# Nanobody substitutions at the surface of an eL8/eL30-family protein

The target is an eL8/eL30/eS12/Gadd45 domain-containing ribosomal protein from Ligilactobacillus pobuzihii, possibly one domain of it: MRARKVITGTDTVLKQVRARQVVLVFVANNCAENTRKRFNDKCRSYDISLSQVYSEREISTAIGQKRSVIAVTDKGFGRKMLELLST

The starting binder is a nanobody (VHH): QVQLVESGGGSVQAGGSLRLSCAASGVTGRIYEMGWFRQAPGKQREFVAAISSSNGNTYYADSVKGRFTITRDNAKNTMYLQMDSLKPEDTAVYYCNAQIEGRLGILFNYWGQGTQVTVSS

The two are predicted to dock like this:
Amino acid sequence: MRARKVITGTDTVLKQVRARQVVLVFVANNCAENTRKRFNDKCRSYDISLSQVYSEREISTAIGQKRSVIAVTDKGFGRKMLELLST
Amino acid sequence: QVQLVESGGGSVQAGGSLRLSCAASGVTGRIYEMGWFRQAPGKQREFVAAISSSNGNTYYADSVKGRFTITRDNAKNTMYLQMDSLKPEDTAVYYCNAQIEGRLGILFNYWGQGTQVTVSS
Repeated sequence: MRARKVITGTDTVLKQVRARQVVLVFVANNCAENTRKRFNDKCRSYDISLSQVYSEREISTAIGQKRSVIAVTDKGFGRKMLELLST
Repeated sequence: QVQLVESGGGSVQAGGSLRLSCAASGVTGRIYEMGWFRQAPGKQREFVAAISSSNGNTYYADSVKGRFTITRDNAKNTMYLQMDSLKPEDTAVYYCNAQIEGRLGILFNYWGQGTQVTVSS
């Protein structure tokens, strides 16, 4: 169920960012700096929002799997969420 | 609301210099990072340079390292890109970008209208 609105994994998320299939990315704040920078730069290139507010533990707990990078793919859900959070 | 206005673009011979400016206005949130991206016709927008608001660290694409220098005047909320030793490959529309923090630490992207830089050989 959650997998239809969220994808996970560093390479998978980057691929979908390039395909413009993602509306919001979360990168764990305790990832290596070059990983965080890589995602930040790539997301900006494709005009995708990014957050580094959560640790790997927090992301993993939220999705029930050990992951450091996740992305929201559902455009309706994602746009609504971003609209509400931009205030 | 948030507006980014670029200036300083133009035409220059290879080996020349240009200085781009980006003035930010209407910012109500915290700026996380400001930077420059560029886009040549038919190509994907690419990262050029950025400066972090939290620690002042600067970052550059490999293709511009040693030739471009990014700076920021916090008092004026203005960012600059000094572009030296320009090459024809630097020809592109240059876009100012600001990441402004919202809720859940989401970095929202804001863009200027772009300024053309043309480098002829």

The site combines a charged helical face (target K37, N40, D41, R44 and S45), a strand with its adjoining loop (L50 to Y54), and a hydrophobic patch (L24, L82 and L85). In the starting design, binder E33 and several framework residues meet the helix, while CDR3 follows the strand and covers the patch. Numbering is sequential along each chain, with no antibody scheme applied.

All structures and outcomes here are computational predictions, and none is a laboratory measurement. Each variant is built on and compared with the reference, the best design up to that point.

## The strand edge and the helical face

G to F at position 105, in CDR3, reduces predicted binding. The glycine backbone hydrogen-bonds to target S51, whereas the phenylalanine packs against target V53. The S51 bond disappears, as does one between binder Y32 and target Q52. A bulky ring may disturb the way the loop lies along the strand.

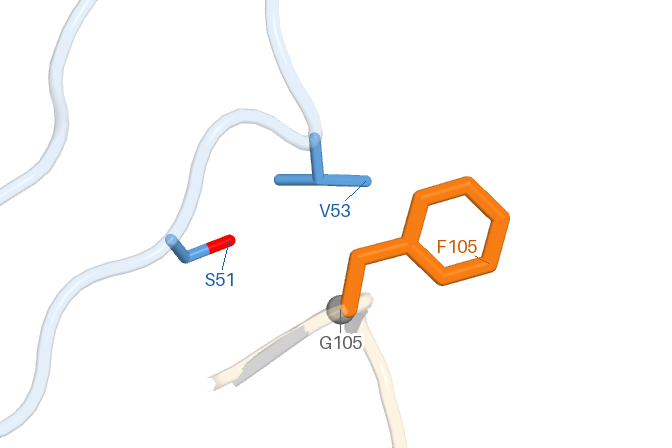
G to F at position 105 beside target S51 and V53, with the old side chain gray, the new one orange and target residues blue. Each close-up shows one of several predicted models, with close polar atoms joined by dashes; a bond that most other predictions lack is treated as absent in the text.

E to D at position 33 (CDR1), together with L to T at position 107 (CDR3), is predicted to be severely damaging. In the reference, binder E33 forms salt bridges with target K37 and R44, and binder L107 packs on target L50 and pairs with its backbone. The variant yields no reliable complex, so its contacts cannot be read and this result cannot separate the two substitutions.

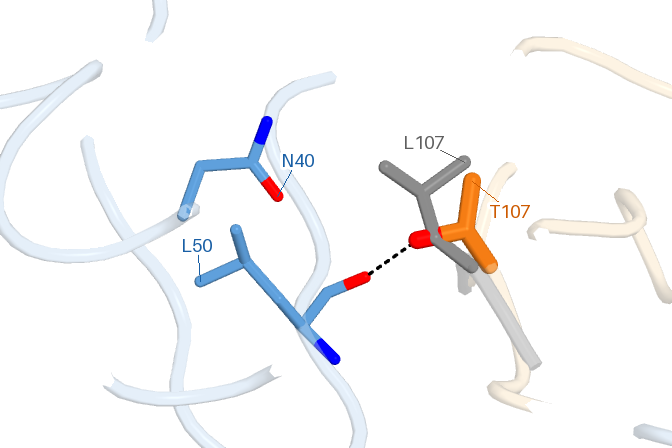
L to T at position 107, with target N40 and L50.

Combining A to W at position 50 (CDR2) with R to Y at position 103 (CDR3) greatly reduces predicted binding. Binder A50 only grazes target K37 and R44, while binder R103 hydrogen-bonds to the backbone at target L84 and L85 and packs on L85. The variant cannot be placed with confidence. Crowding by tryptophan and loss of the arginine are both possible causes.

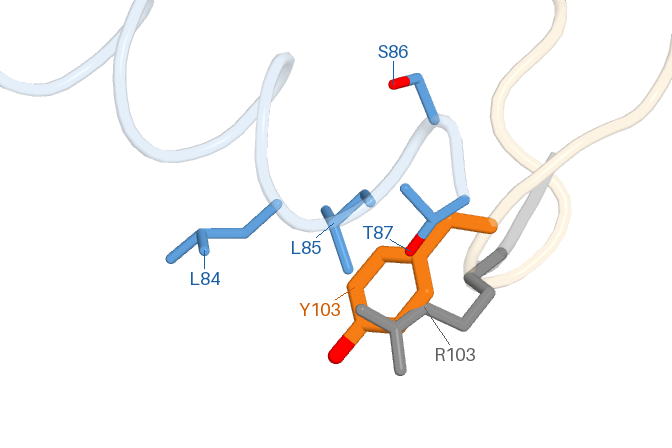
R to Y at position 103, overlaid on the reference pose, with target L84, L85, S86 and T87.

A to G at position 50 improves predicted binding. Removing the methyl group leaves this position without a steady target contact. Binder R103 also loses its bond to target L84, and binder L107 its packing on target L50, so the contacts do not explain the gain. Extra room beside the long side chains of target K37 and R44 is one possibility. G50 is carried forward in the new reference.

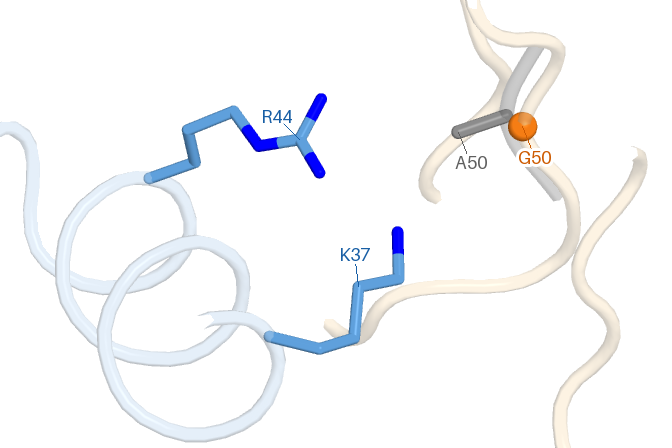
A to G at position 50, with target K37 and R44.

## CDR1 and the tip of CDR3

With Y to L at position 32, in CDR1, predicted binding is reduced. The tyrosine hydrogen-bonds to target Q52, but the shorter, nonpolar leucine makes no lasting contact. CDR3 also rearranges: binder G105 trades its bond to target S51 for one to the Q52 backbone, and binder Q99 stops packing on target R44. The tyrosine may therefore help to position the neighboring loop.

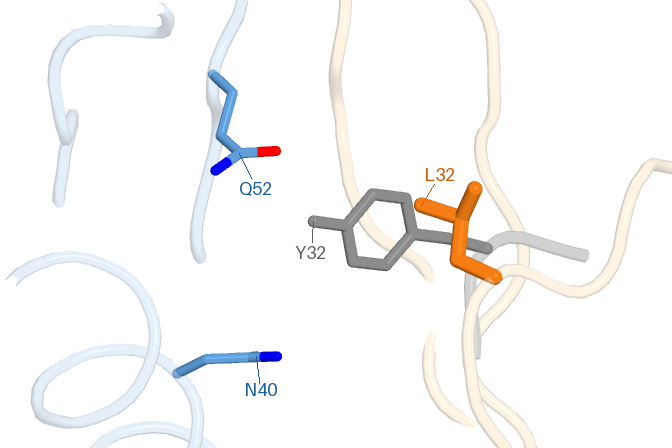
Y to L at position 32, with target N40 and Q52.

G to N at position 102 and L to V at position 104, both in CDR3, are predicted to be strongly damaging as a pair. N102 bonds to the backbone of target L85, which the glycine only brushes. V104 still packs on L85 but lacks the leucine's backbone bond to target S51. Binder R103 and F108 lose their packing on L85, and binder I106 loses target L82. Poorer coverage of the hydrophobic patch may outweigh the added bond, though neither substitution is isolated.

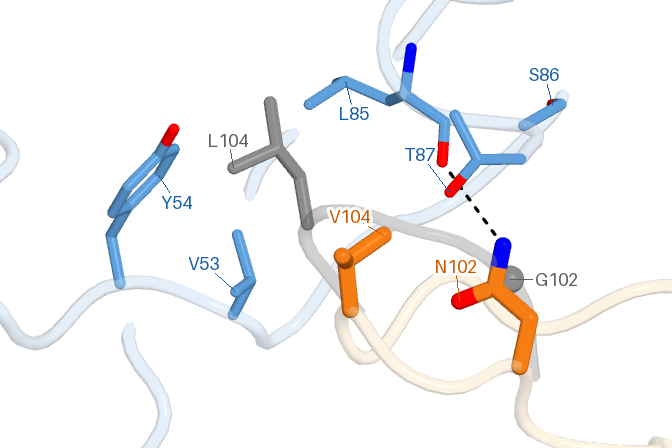
G to N at position 102 and L to V at position 104, with target V53, Y54, L85, S86 and T87.

F to Y at position 108, in CDR3, is predicted to be tolerated, with essentially no change. The phenylalanine packs on target L82, L85 and S86, whereas the tyrosine hydrogen-bonds to S86. Binder G105 again switches from target S51 to Q52, and binder R103 and I106 lose some packing. Gains and losses appear to balance, and the reference keeps F108.

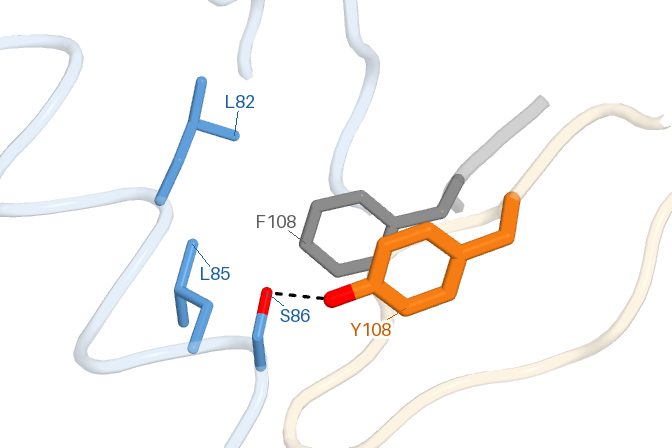
F to Y at position 108, with target L82, L85 and S86.

Y to R at position 32 reduces predicted binding. Arginine preserves the hydrogen bond to target Q52 but brings a positive charge close to target R36. Binder L107 regains packing on target L50, while binder Q99 loses it on target R44. Taken with the leucine variant, this suggests that a bond to Q52 is not sufficient, and that a neutral aromatic ring suits the spot better.

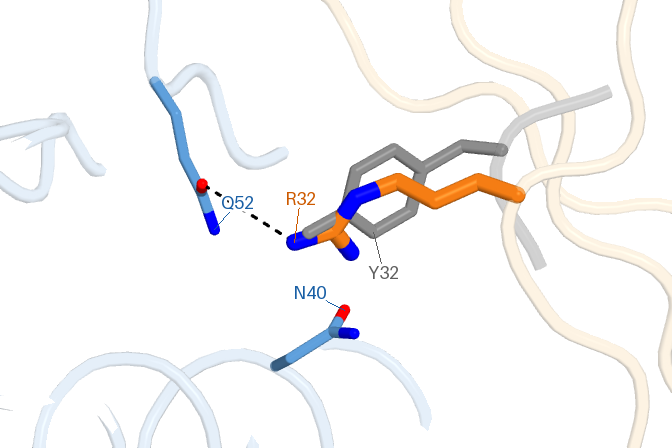
Y to R at position 32, with target N40 and Q52.

## Around target K37, N40 and Q52

Q to W at position 99, in CDR3, sharply reduces predicted binding. The glutamine hydrogen-bonds to target N40 and packs on target R44, and with tryptophan no dependable pose emerges. A large, rigid ring probably cannot fit where the slender amide does.

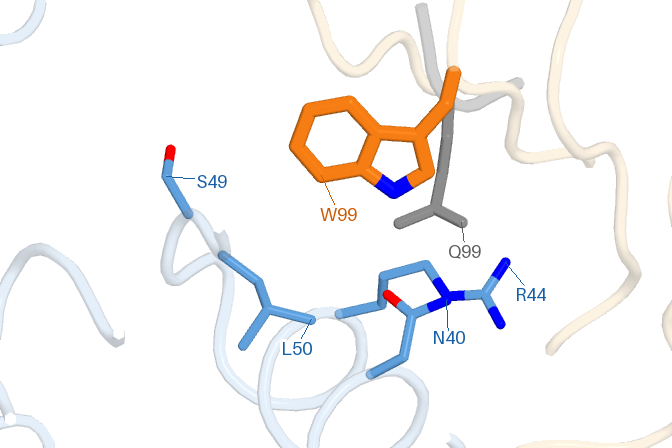
Q to W at position 99, overlaid on the reference pose, with target N40, R44, S49 and L50.

R to Y at position 103 with G to Y at position 105 is predicted to be highly damaging. Y103 packs on target S86 in place of the arginine's packing and backbone pairing with target L85. Y105, like the earlier phenylalanine, packs on target V53 and gives up the S51 bond. Binder L104 also loses its bond to S51, binder Y32 its bond to Q52, and binder I106 its packing on L24. The pattern fits a poor tolerance for rings at 105, although the share due to Y103 is unknown.

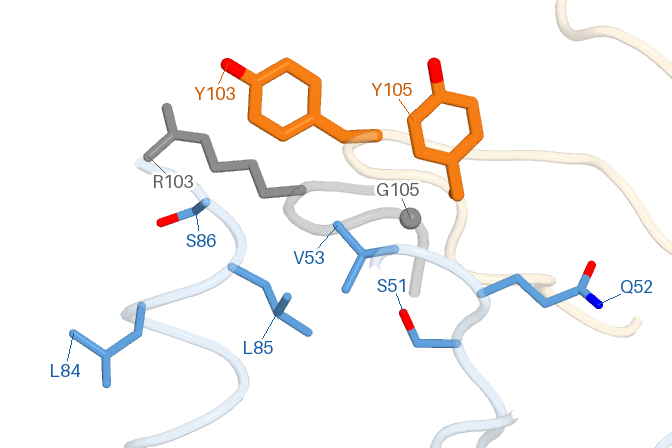
R to Y at position 103 and G to Y at position 105, with target S51, Q52, V53, L84, L85 and S86.

L to D at position 107 is predicted to be advantageous. Aspartate keeps the backbone pairing with target L50, and it adds packing and a hydrogen bond with target Q52. Binder L104 gains a backbone bond to target Y54. Binder Y32 loses its own bond to Q52, and Q99 and R103 lose some packing. A short hydrogen-bond acceptor seems to suit the Q52 amide better than leucine does. D107 joins G50 in the reference.

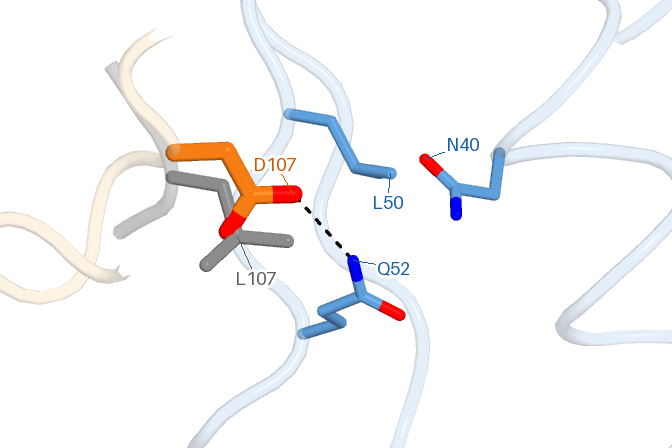
L to D at position 107, with target N40, L50 and Q52.

After Y to N at position 59, in CDR2, predicted binding is greatly reduced. The tyrosine hydrogen-bonds to the target's E33 and packs on target K37, while the asparagine variant has no trustworthy pose. Asparagine probably lacks both the reach for that bond and a flat surface to lay against the lysine.

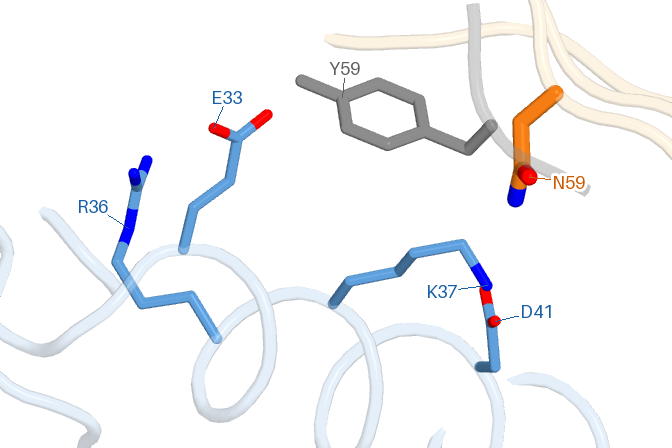
Y to N at position 59, with target E33, R36, K37 and D41.

## The CDR3 flank and target R44

L to I at position 104 together with F to I at position 108 improves predicted binding. The backbone bond from L104 to target Y54 gives way to glancing contacts between I104 and target Y54 and L82. Position 108 has no steady target contact in either this variant or its reference. The contacts do not account for the gain, which may come from the loop's own shape and cannot be assigned to either substitution. Both isoleucines enter the reference.

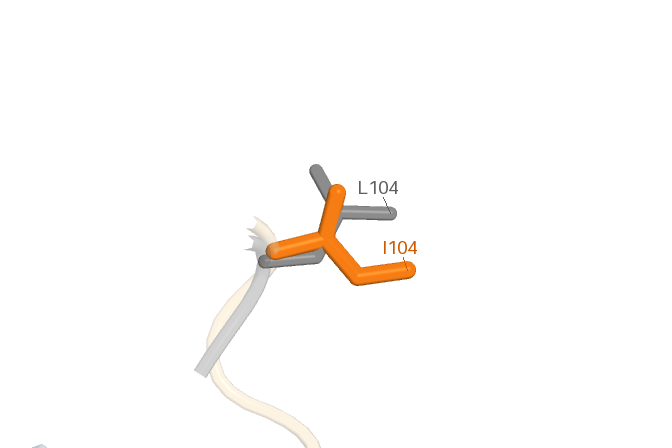
L to I at position 104, with no target residue near enough to be drawn.

D to L at position 107, which restores the starting residue, reduces predicted binding. Leucine retains the backbone pairing with target L50 but loses the aspartate's packing on L50 and Q52 and its bond to Q52. Binder Y32 recovers its Q52 bond and binder I104 packs on target L85, while binder E101 leaves target V53 and G105 shifts from S51 to Q52. Aspartate is thus preferred over leucine in a second background, plausibly for its fit with Q52.

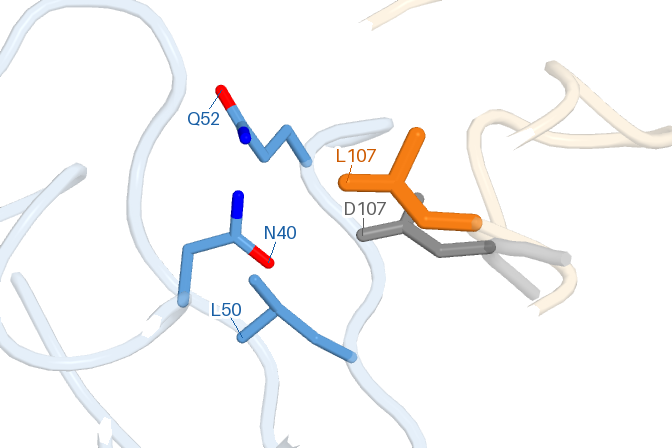
D to L at position 107, with target N40, L50 and Q52.

N to W at position 109, in CDR3, is predicted to be severely damaging. The asparagine packs on target R44, and the tryptophan variant gives no credible complex. Several binder residues already surround this arginine, which probably leaves too little space for an indole ring.

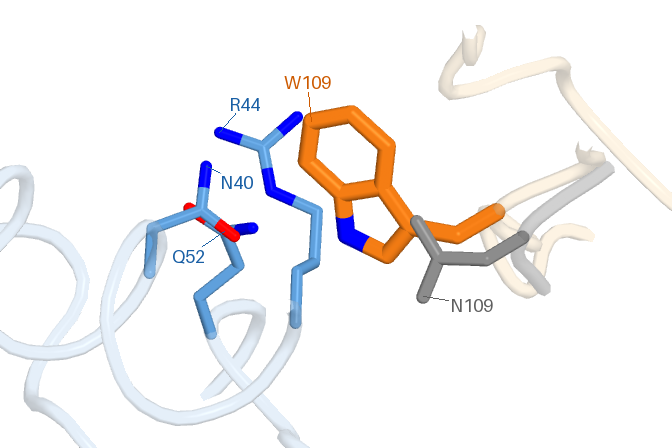
N to W at position 109, overlaid on the reference pose, with target N40, R44 and Q52.

E to D at position 33, on its own, greatly reduces predicted binding. The glutamate bridges target K37 and R44 despite lying near the like charge of target D41. With aspartate the pose becomes uncertain. Since the charge is the same, the likely problem is a side chain too short to reach both partners. This substitution may also be enough to explain the earlier result with T107.

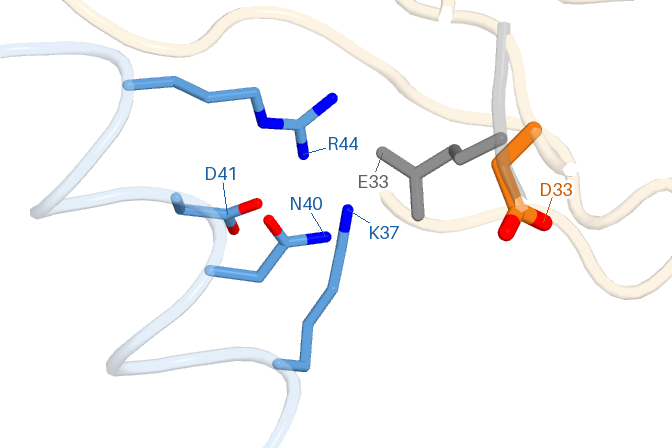
E to D at position 33, overlaid on the reference pose, with target K37, N40, D41 and R44.

## The interface as a whole

The best design carries A to G at position 50, L to I at position 104, L to D at position 107 and F to I at position 108. Its predicted binding is greatly improved over the start, and its interface is modelled with confidence.

Its sequence is: QVQLVESGGGSVQAGGSLRLSCAASGVTGRIYEMGWFRQAPGKQREFVAGISSSNGNTYYADSVKGRFTITRDNAKNTMYLQMDSLKPEDTAVYYCNAQIEGRIGIDINYWGQGTQVTVSS

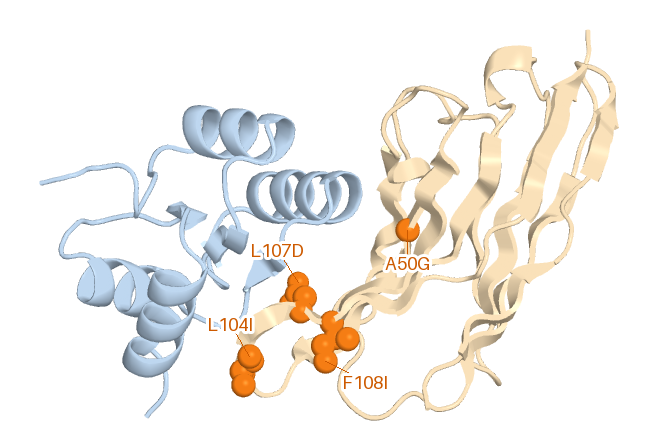
The final complex, with the target pale blue, the binder pale orange and side chains that differ from the start shown as orange spheres.

On the helical face, the predictions favor a full-length glutamate at binder position 33 to reach target K37 and R44, tyrosine at 59 for target E33 and K37, and glycine at 50. Slim polar residues at 99 and 109 fit around target R44. Binder F37, N97 and W111 also contact this arginine, although they are not varied here.

Along the strand, the predictions favor tyrosine at 32, glycine at 105, and aspartate at 107, which pairs with the target L50 backbone and bonds to Q52. Binder I106, also untested, covers target L24 and L82, and the isoleucines at 104 and 108 are supported only as a pair. The changes to avoid are shorter side chains at 33 or 59, leucine or a positive charge at 32, and bulky aromatic rings at 99, 105 or 109.